Our target was a Mor transcription activator family protein from Nitrosomonas, possibly a single domain of it. The site lay across several of its helices and the loops near its N-terminus, and the binder was a helical miniprotein of 74 residues.

Target sequence: MTSDINISLLPKTLQEIAQEIGISDTLKLVRHYGGTSVYIPRKLKVGHELIAVLGIDSATKICEKFGGYDRIEIPKAQMLTLELRNIEILNDKKVLSRSKVARKYGLTERQISKILHRNKHPQVIEQPALF

Starting binder: SMRRELEKAIEELIRLAREDPELAEYVEAGEIVRRMLEKEGDKMSQKEKEILLLIVLIQIEEVKRQLAEAAANQ

This is the structural model for those sequences.
Amino acid sequence: MTSDINISLLPKTLQEIAQEIGISDTLKLVRHYGGTSVYIPRKLKVGHELIAVLGIDSATKICEKFGGYDRIEIPKAQMLTLELRNIEILNDKKVLSRSKVARKYGLTERQISKILHRNKHPQVIEQPALF
Amino acid sequence: SMRRELEKAIEELIRLAREDPELAEYVEAGEIVRRMLEKEGDKMSQKEKEILLLIVLIQIEEVKRQLAEAAANQ
């Protein structure tokens, strides 16, 4: 049984990377590339920056699973803070009016409507998802 | 347990972020995850808790970076 909190609204790419290379190496990726876009090559060449950042084993896994797509946007901590707030807003809207949610979070009703609209149906991430 | 690890990480985030009022957004992020865990923790899968732990750990690293930067710039 899943929770009422829709965790899938968090960046799917980050979740899938963590599943492949683990939390520790995903932290290294975010530390190095957070807030930027990174190209994951289909073939990993000797001396590639990903090897220096992740080590050969995780760099190989990420290239095998995710390689050959366009650039991947890597979130940074501040963006994740906003995503957490938006998840909480969506949950509160299940039991509170739009105006009450707006007051609780210090936002306008228009801003709340935008958040609800973007997340009413699971969306294709604006950048291509790795899958 | 994963829940215990997540609770410890949340407390560490909040403790660190409270050292500097400019990091208030990270206090709020920690409180959001705490509320999620308190409300829904019994229903969360192990995988869902792991993703929240990842997010909290990312925020701890950023808070530590900003605290270190602030100390170096005094």

The binder's second helix lay against target residues T81, L84 and E88, while its third ran across L14, L27, V30 and L80. Every structure and every effect on binding described here came from computation, with nothing measured. Each design was made by editing the current lead, initially the starting binder, and was compared with it.

The first design, Q59L, was favored by the calculation and became the current lead. Glutamine on the binder's third helix had touched target A77 and hydrogen-bonded to target T81. Leucine gave up that bond and rested against both residues, and binder Y26 also reached T81. This patch seemed to value nonpolar contact over the hydrogen bond.

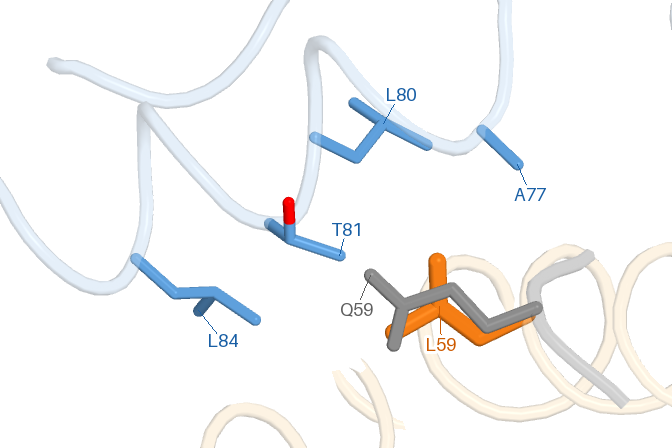
Q59L is shown with target A77, L80, T81 and L84, with the old side chain gray, the new one orange and target residues blue, as in all close-ups. Throughout, dashed lines are the polar contacts of just the one model drawn; a bond that most other predictions lack is treated as absent in the text.

E28R, on the second helix, left predicted affinity essentially unchanged. The glutamate had sat near the like-charged target E88, and the arginine found no lasting partner. Removing that apparent repulsion was not enough, and the edit was set aside.

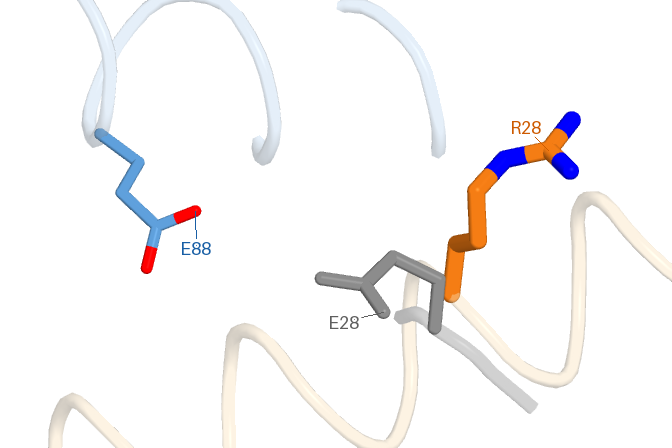
E28R is shown with target E88.

With E48R/L54M/L59G, predicted affinity fell sharply. Arginine 48 lost the contact with target I7, methionine 54 traded target L27 for L10, A18 and I23, and glycine 59 barely reached target A77. Glycine also tends to weaken a helix. Lost packing was a plausible cause, but the three edits could not be separated.

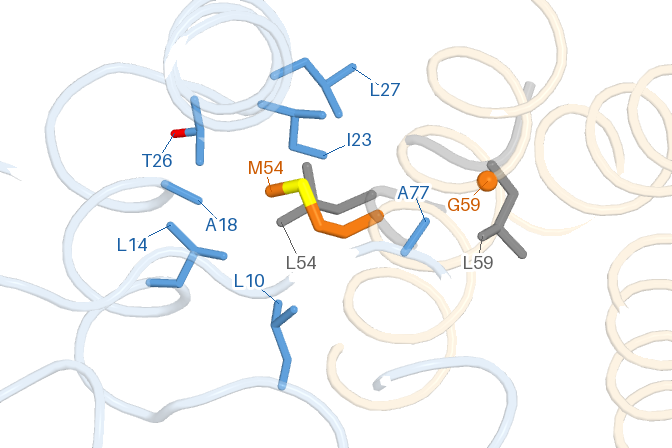
L54M and L59G are shown with target L10, L14, A18, I23, T26, L27 and A77.

L52I had no clear predicted effect. Leucine had only grazed target L10, and isoleucine grazed I7 and L10, so there was probably little contact for the different branching to alter. The current lead stayed.

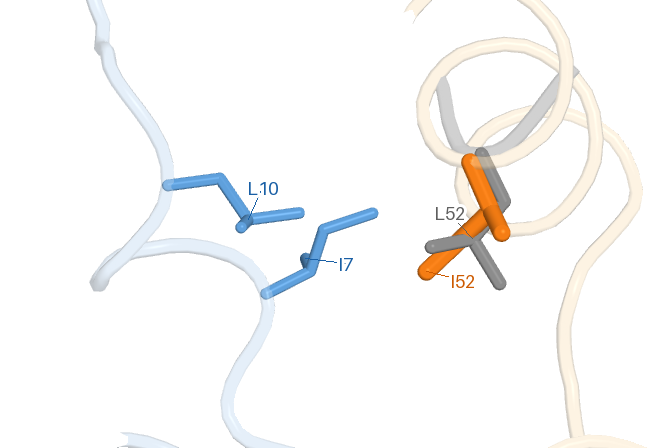
L52I is shown with target I7 and L10.

The calculation was also indifferent to E25D. The binder's glutamate had hydrogen-bonded to target Q78, whereas the shorter aspartate merely brushed target T81. That bond appeared to be dispensable, and the edit was not kept.

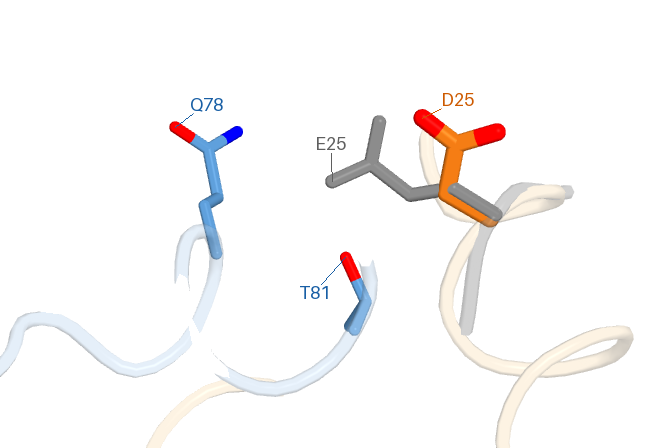
E25D is shown with target Q78 and T81.

I51F was predicted to stabilize the complex and became the current lead. Isoleucine on the third helix had leaned on target Q15. Phenylalanine kept that contact and added target L10, although binder I55 lost its own contact with L10. The broad aromatic ring probably covered this partly hydrophobic surface better.

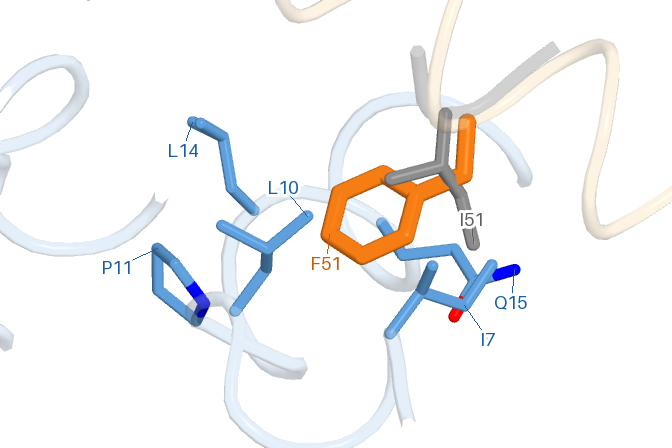
I51F is shown with target I7, L10, P11, L14 and Q15.

Next came E25K/K43Q/E62V, a much poorer predicted binder. Lysine 25 still touched target Q78, without the hydrogen bond. Position 43 remained at the fringe of the target's N-terminus, and valine 62 met target A77 as glutamate had. Binder E61 lost contact with target L27. These modest shifts did not explain so large a drop.

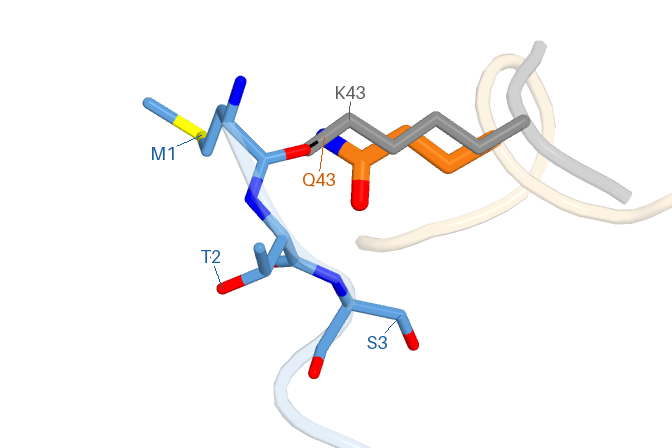
K43Q is shown with target M1, T2 and S3.

For E40D, the prediction hardly moved. Glutamate at the end of the second helix had hydrogen-bonded to the backbone of target D4 while sitting near its negative charge. Aspartate lost both the bond and the repulsion, which may have offset each other, and still touched target S3 and I5. The current lead was retained.

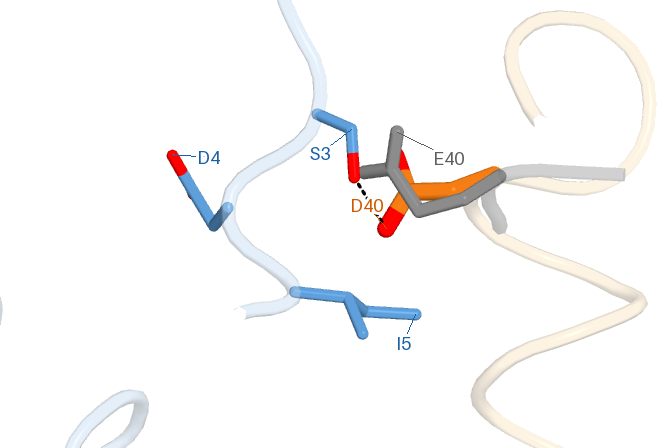
E40D is shown with target S3, D4 and I5.

The predicted effect of L13N/E28R/E40D was positive, and all three edits were carried forward. Aspartate 40 now hydrogen-bonded to target S3, and binder M44 gained contact with target I7. Arginine 28 exchanged the like-charged neighbor E88 for another on the target, R85. Position 13, on the first helix, had no lasting target contact before or after. E28R and E40D had each been neutral alone, but L13N had not been tested separately, so the gain belonged to the combination.

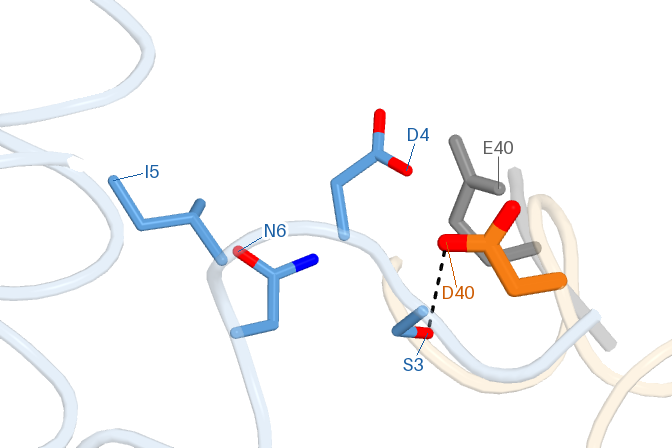
E40D is shown with target S3, D4, I5 and N6.

I58S was strongly disfavored by the calculation. Isoleucine on the third helix had nestled among target L27, V30, A77 and L80, and serine scarcely reached any of them. A small polar side chain presumably left this hydrophobic pocket underfilled. As a single edit, it tied the large predicted loss directly to position 58.

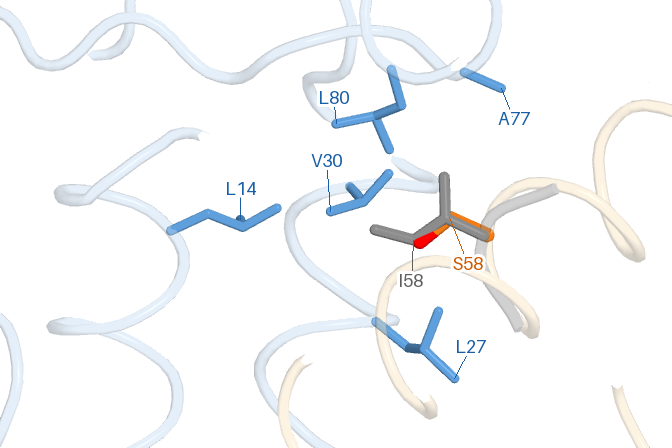
I58S is shown with target L14, L27, V30, A77 and L80.

E62D was neither a better nor a poorer predicted binder. Both acidic side chains lay against target A77, suggesting that the extra length of glutamate added little. The current lead stood.

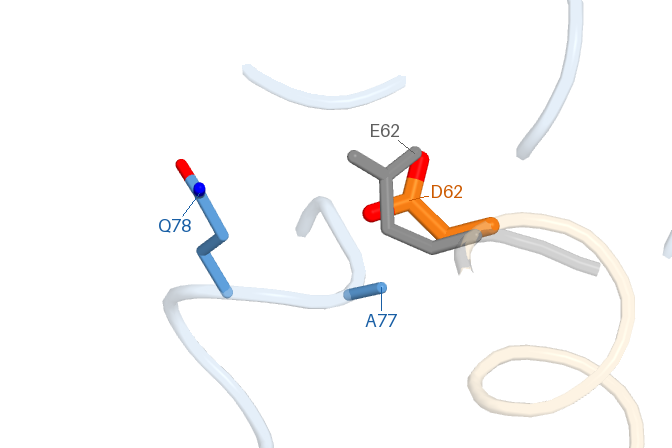
E62D is shown with target A77 and Q78.

M36N/F51M/I58L was predicted to destabilize the complex severely. Asparagine 36 left target L84 and I87 and hydrogen-bonded to the backbone of target I5. Phenylalanine 51 had by now spread across target I7, L10, P11, L14 and Q15, and methionine kept only Q15. Leucine 58 stayed in the pocket but lost target A77. Nonpolar contact thinned at each edited position, which probably mattered, though no one edit could be blamed.

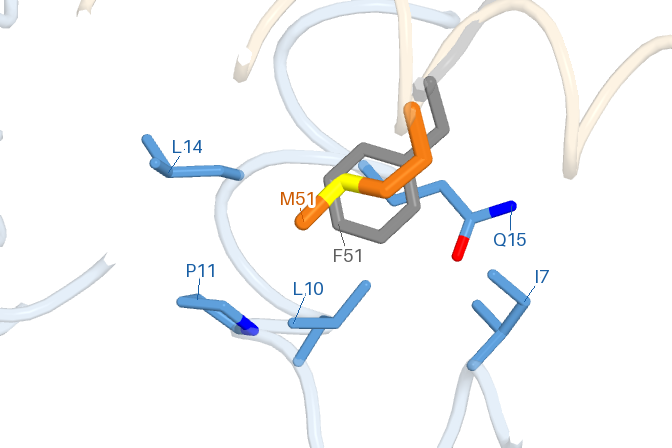
F51M is shown with target I7, L10, P11, L14 and Q15.

Predicted affinity fell steeply with V33I/I58R/E62H. The current lead had placed V33 on target L84, I58 in the hydrophobic pocket and E62 on target A77. The new design could not be positioned reliably on the target, so its contacts were unknown. Burying arginine's charge in that pocket would be expected to be costly, but the other two edits might also have contributed.

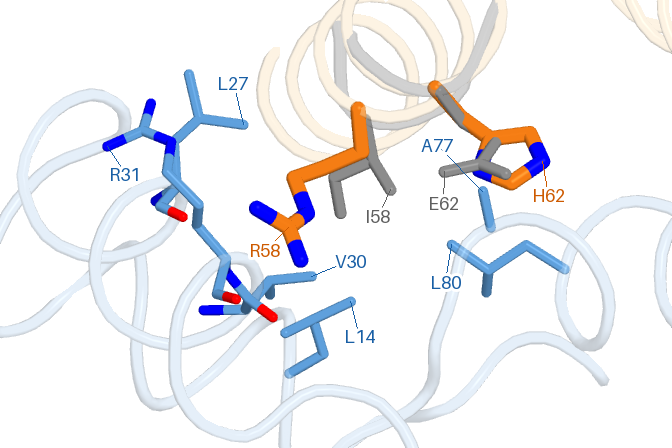
I58R and E62H, laid onto the earlier design's pose, are shown with target L14, L27, V30, R31, A77 and L80.

E25K on its own made little predicted difference and was not adopted. Glutamate had only skimmed target Q78 and T81 in the current lead, and lysine settled against T81. This hinted that the earlier drop with E25K/K43Q/E62V involved the other edits, although the lead had changed since then.

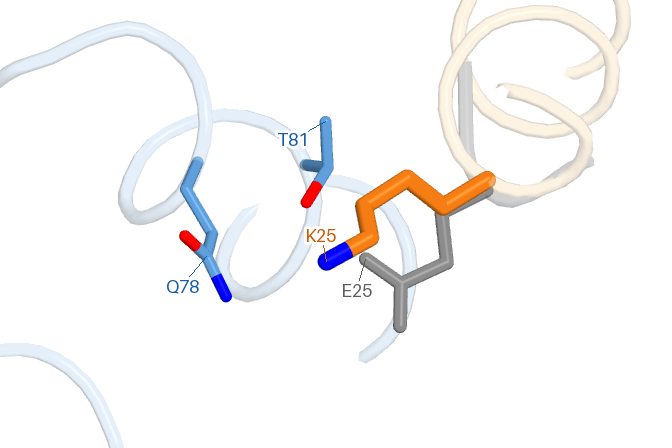
E25K is shown with target Q78 and T81.

R35K was neutral in the calculation, leaving the current lead in place. Arginine and lysine on the second helix each formed a salt bridge with target E88, so either positive group seemed adequate.

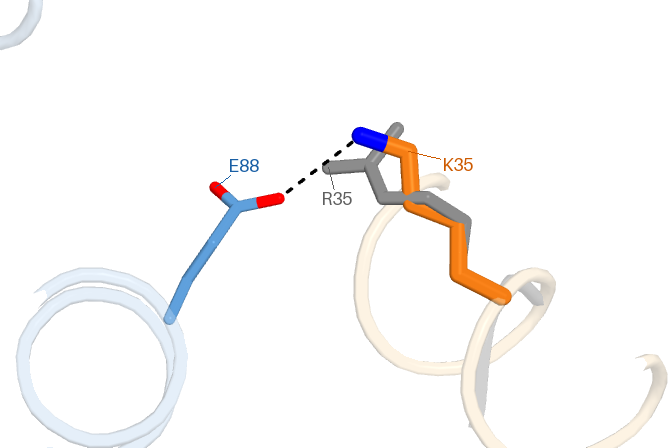
R35K is shown with target E88.

Predicted affinity held steady with S1N, which was not kept. Neither residue at the binder's N-terminus made a lasting contact with the target.

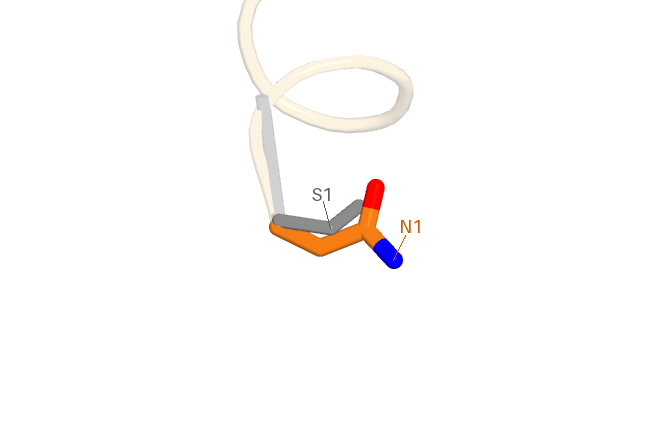
S1N is shown, with no target residue close enough to be drawn.

L53I produced no appreciable predicted change either. Leucine on the third helix had rested on target I23, and isoleucine made only glancing contact, suggesting that a close fit there counted for little.

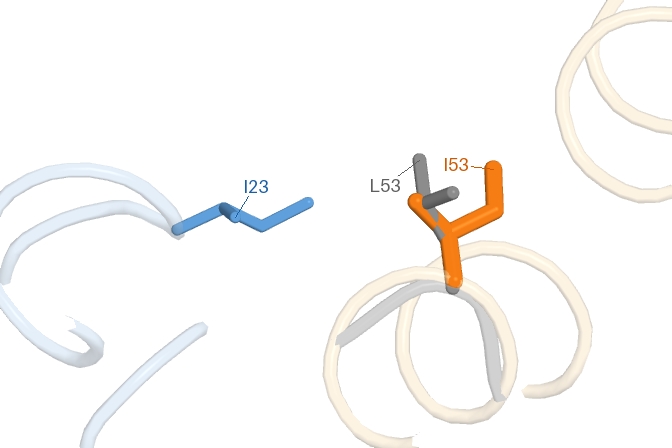
L53I is shown with target I23.

The best design overall therefore carried L13N/E28R/E40D/I51F/Q59L. It was a far better predicted binder than the starting design, and its interface was modelled with confidence.

Final binder: SMRRELEKAIEENIRLAREDPELAEYVRAGEIVRRMLEKDGDKMSQKEKEFLLLIVLILIEEVKRQLAEAAANQ

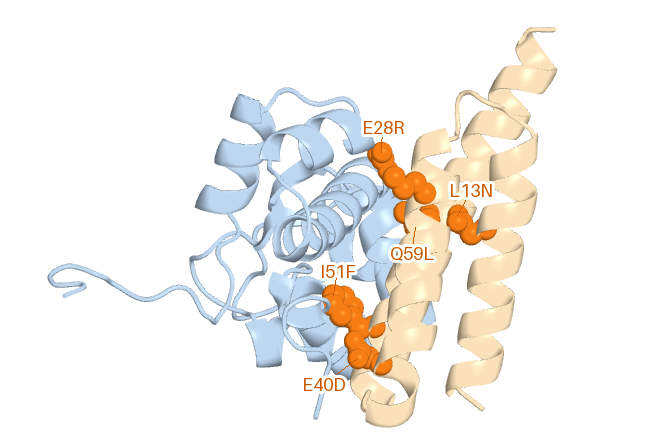
The whole final complex is shown with the target pale blue, the binder pale orange and the side chains that differ from the start as orange spheres.

What did this target want from a binder? The predictions favored a well-filled hydrophobic face on the third helix. The clearest evidence was for isoleucine at 58, in the pocket of target L27, V30, A77 and L80; phenylalanine at 51, over target L10 and its neighbors; and leucine at 59, against target A77. Binder L54, I55 and L57 extended that face, while I32, V33 and M36 on the second helix covered target L84, although none of these was tested alone.

Around this core, the favored model kept a positive residue at binder position 35, arginine or lysine, opposite target E88, and binder E61 opposite target R31. It also included N13, R28 and D40, which helped only as a set in the designs tested. Binder positions 1, 25, 52, 53 and 62 tolerated the single edits tried. The predictions argued most directly against a small polar residue at 58, and less directly against a charge there or combinations that stripped nonpolar contact from positions 36, 51 and 59.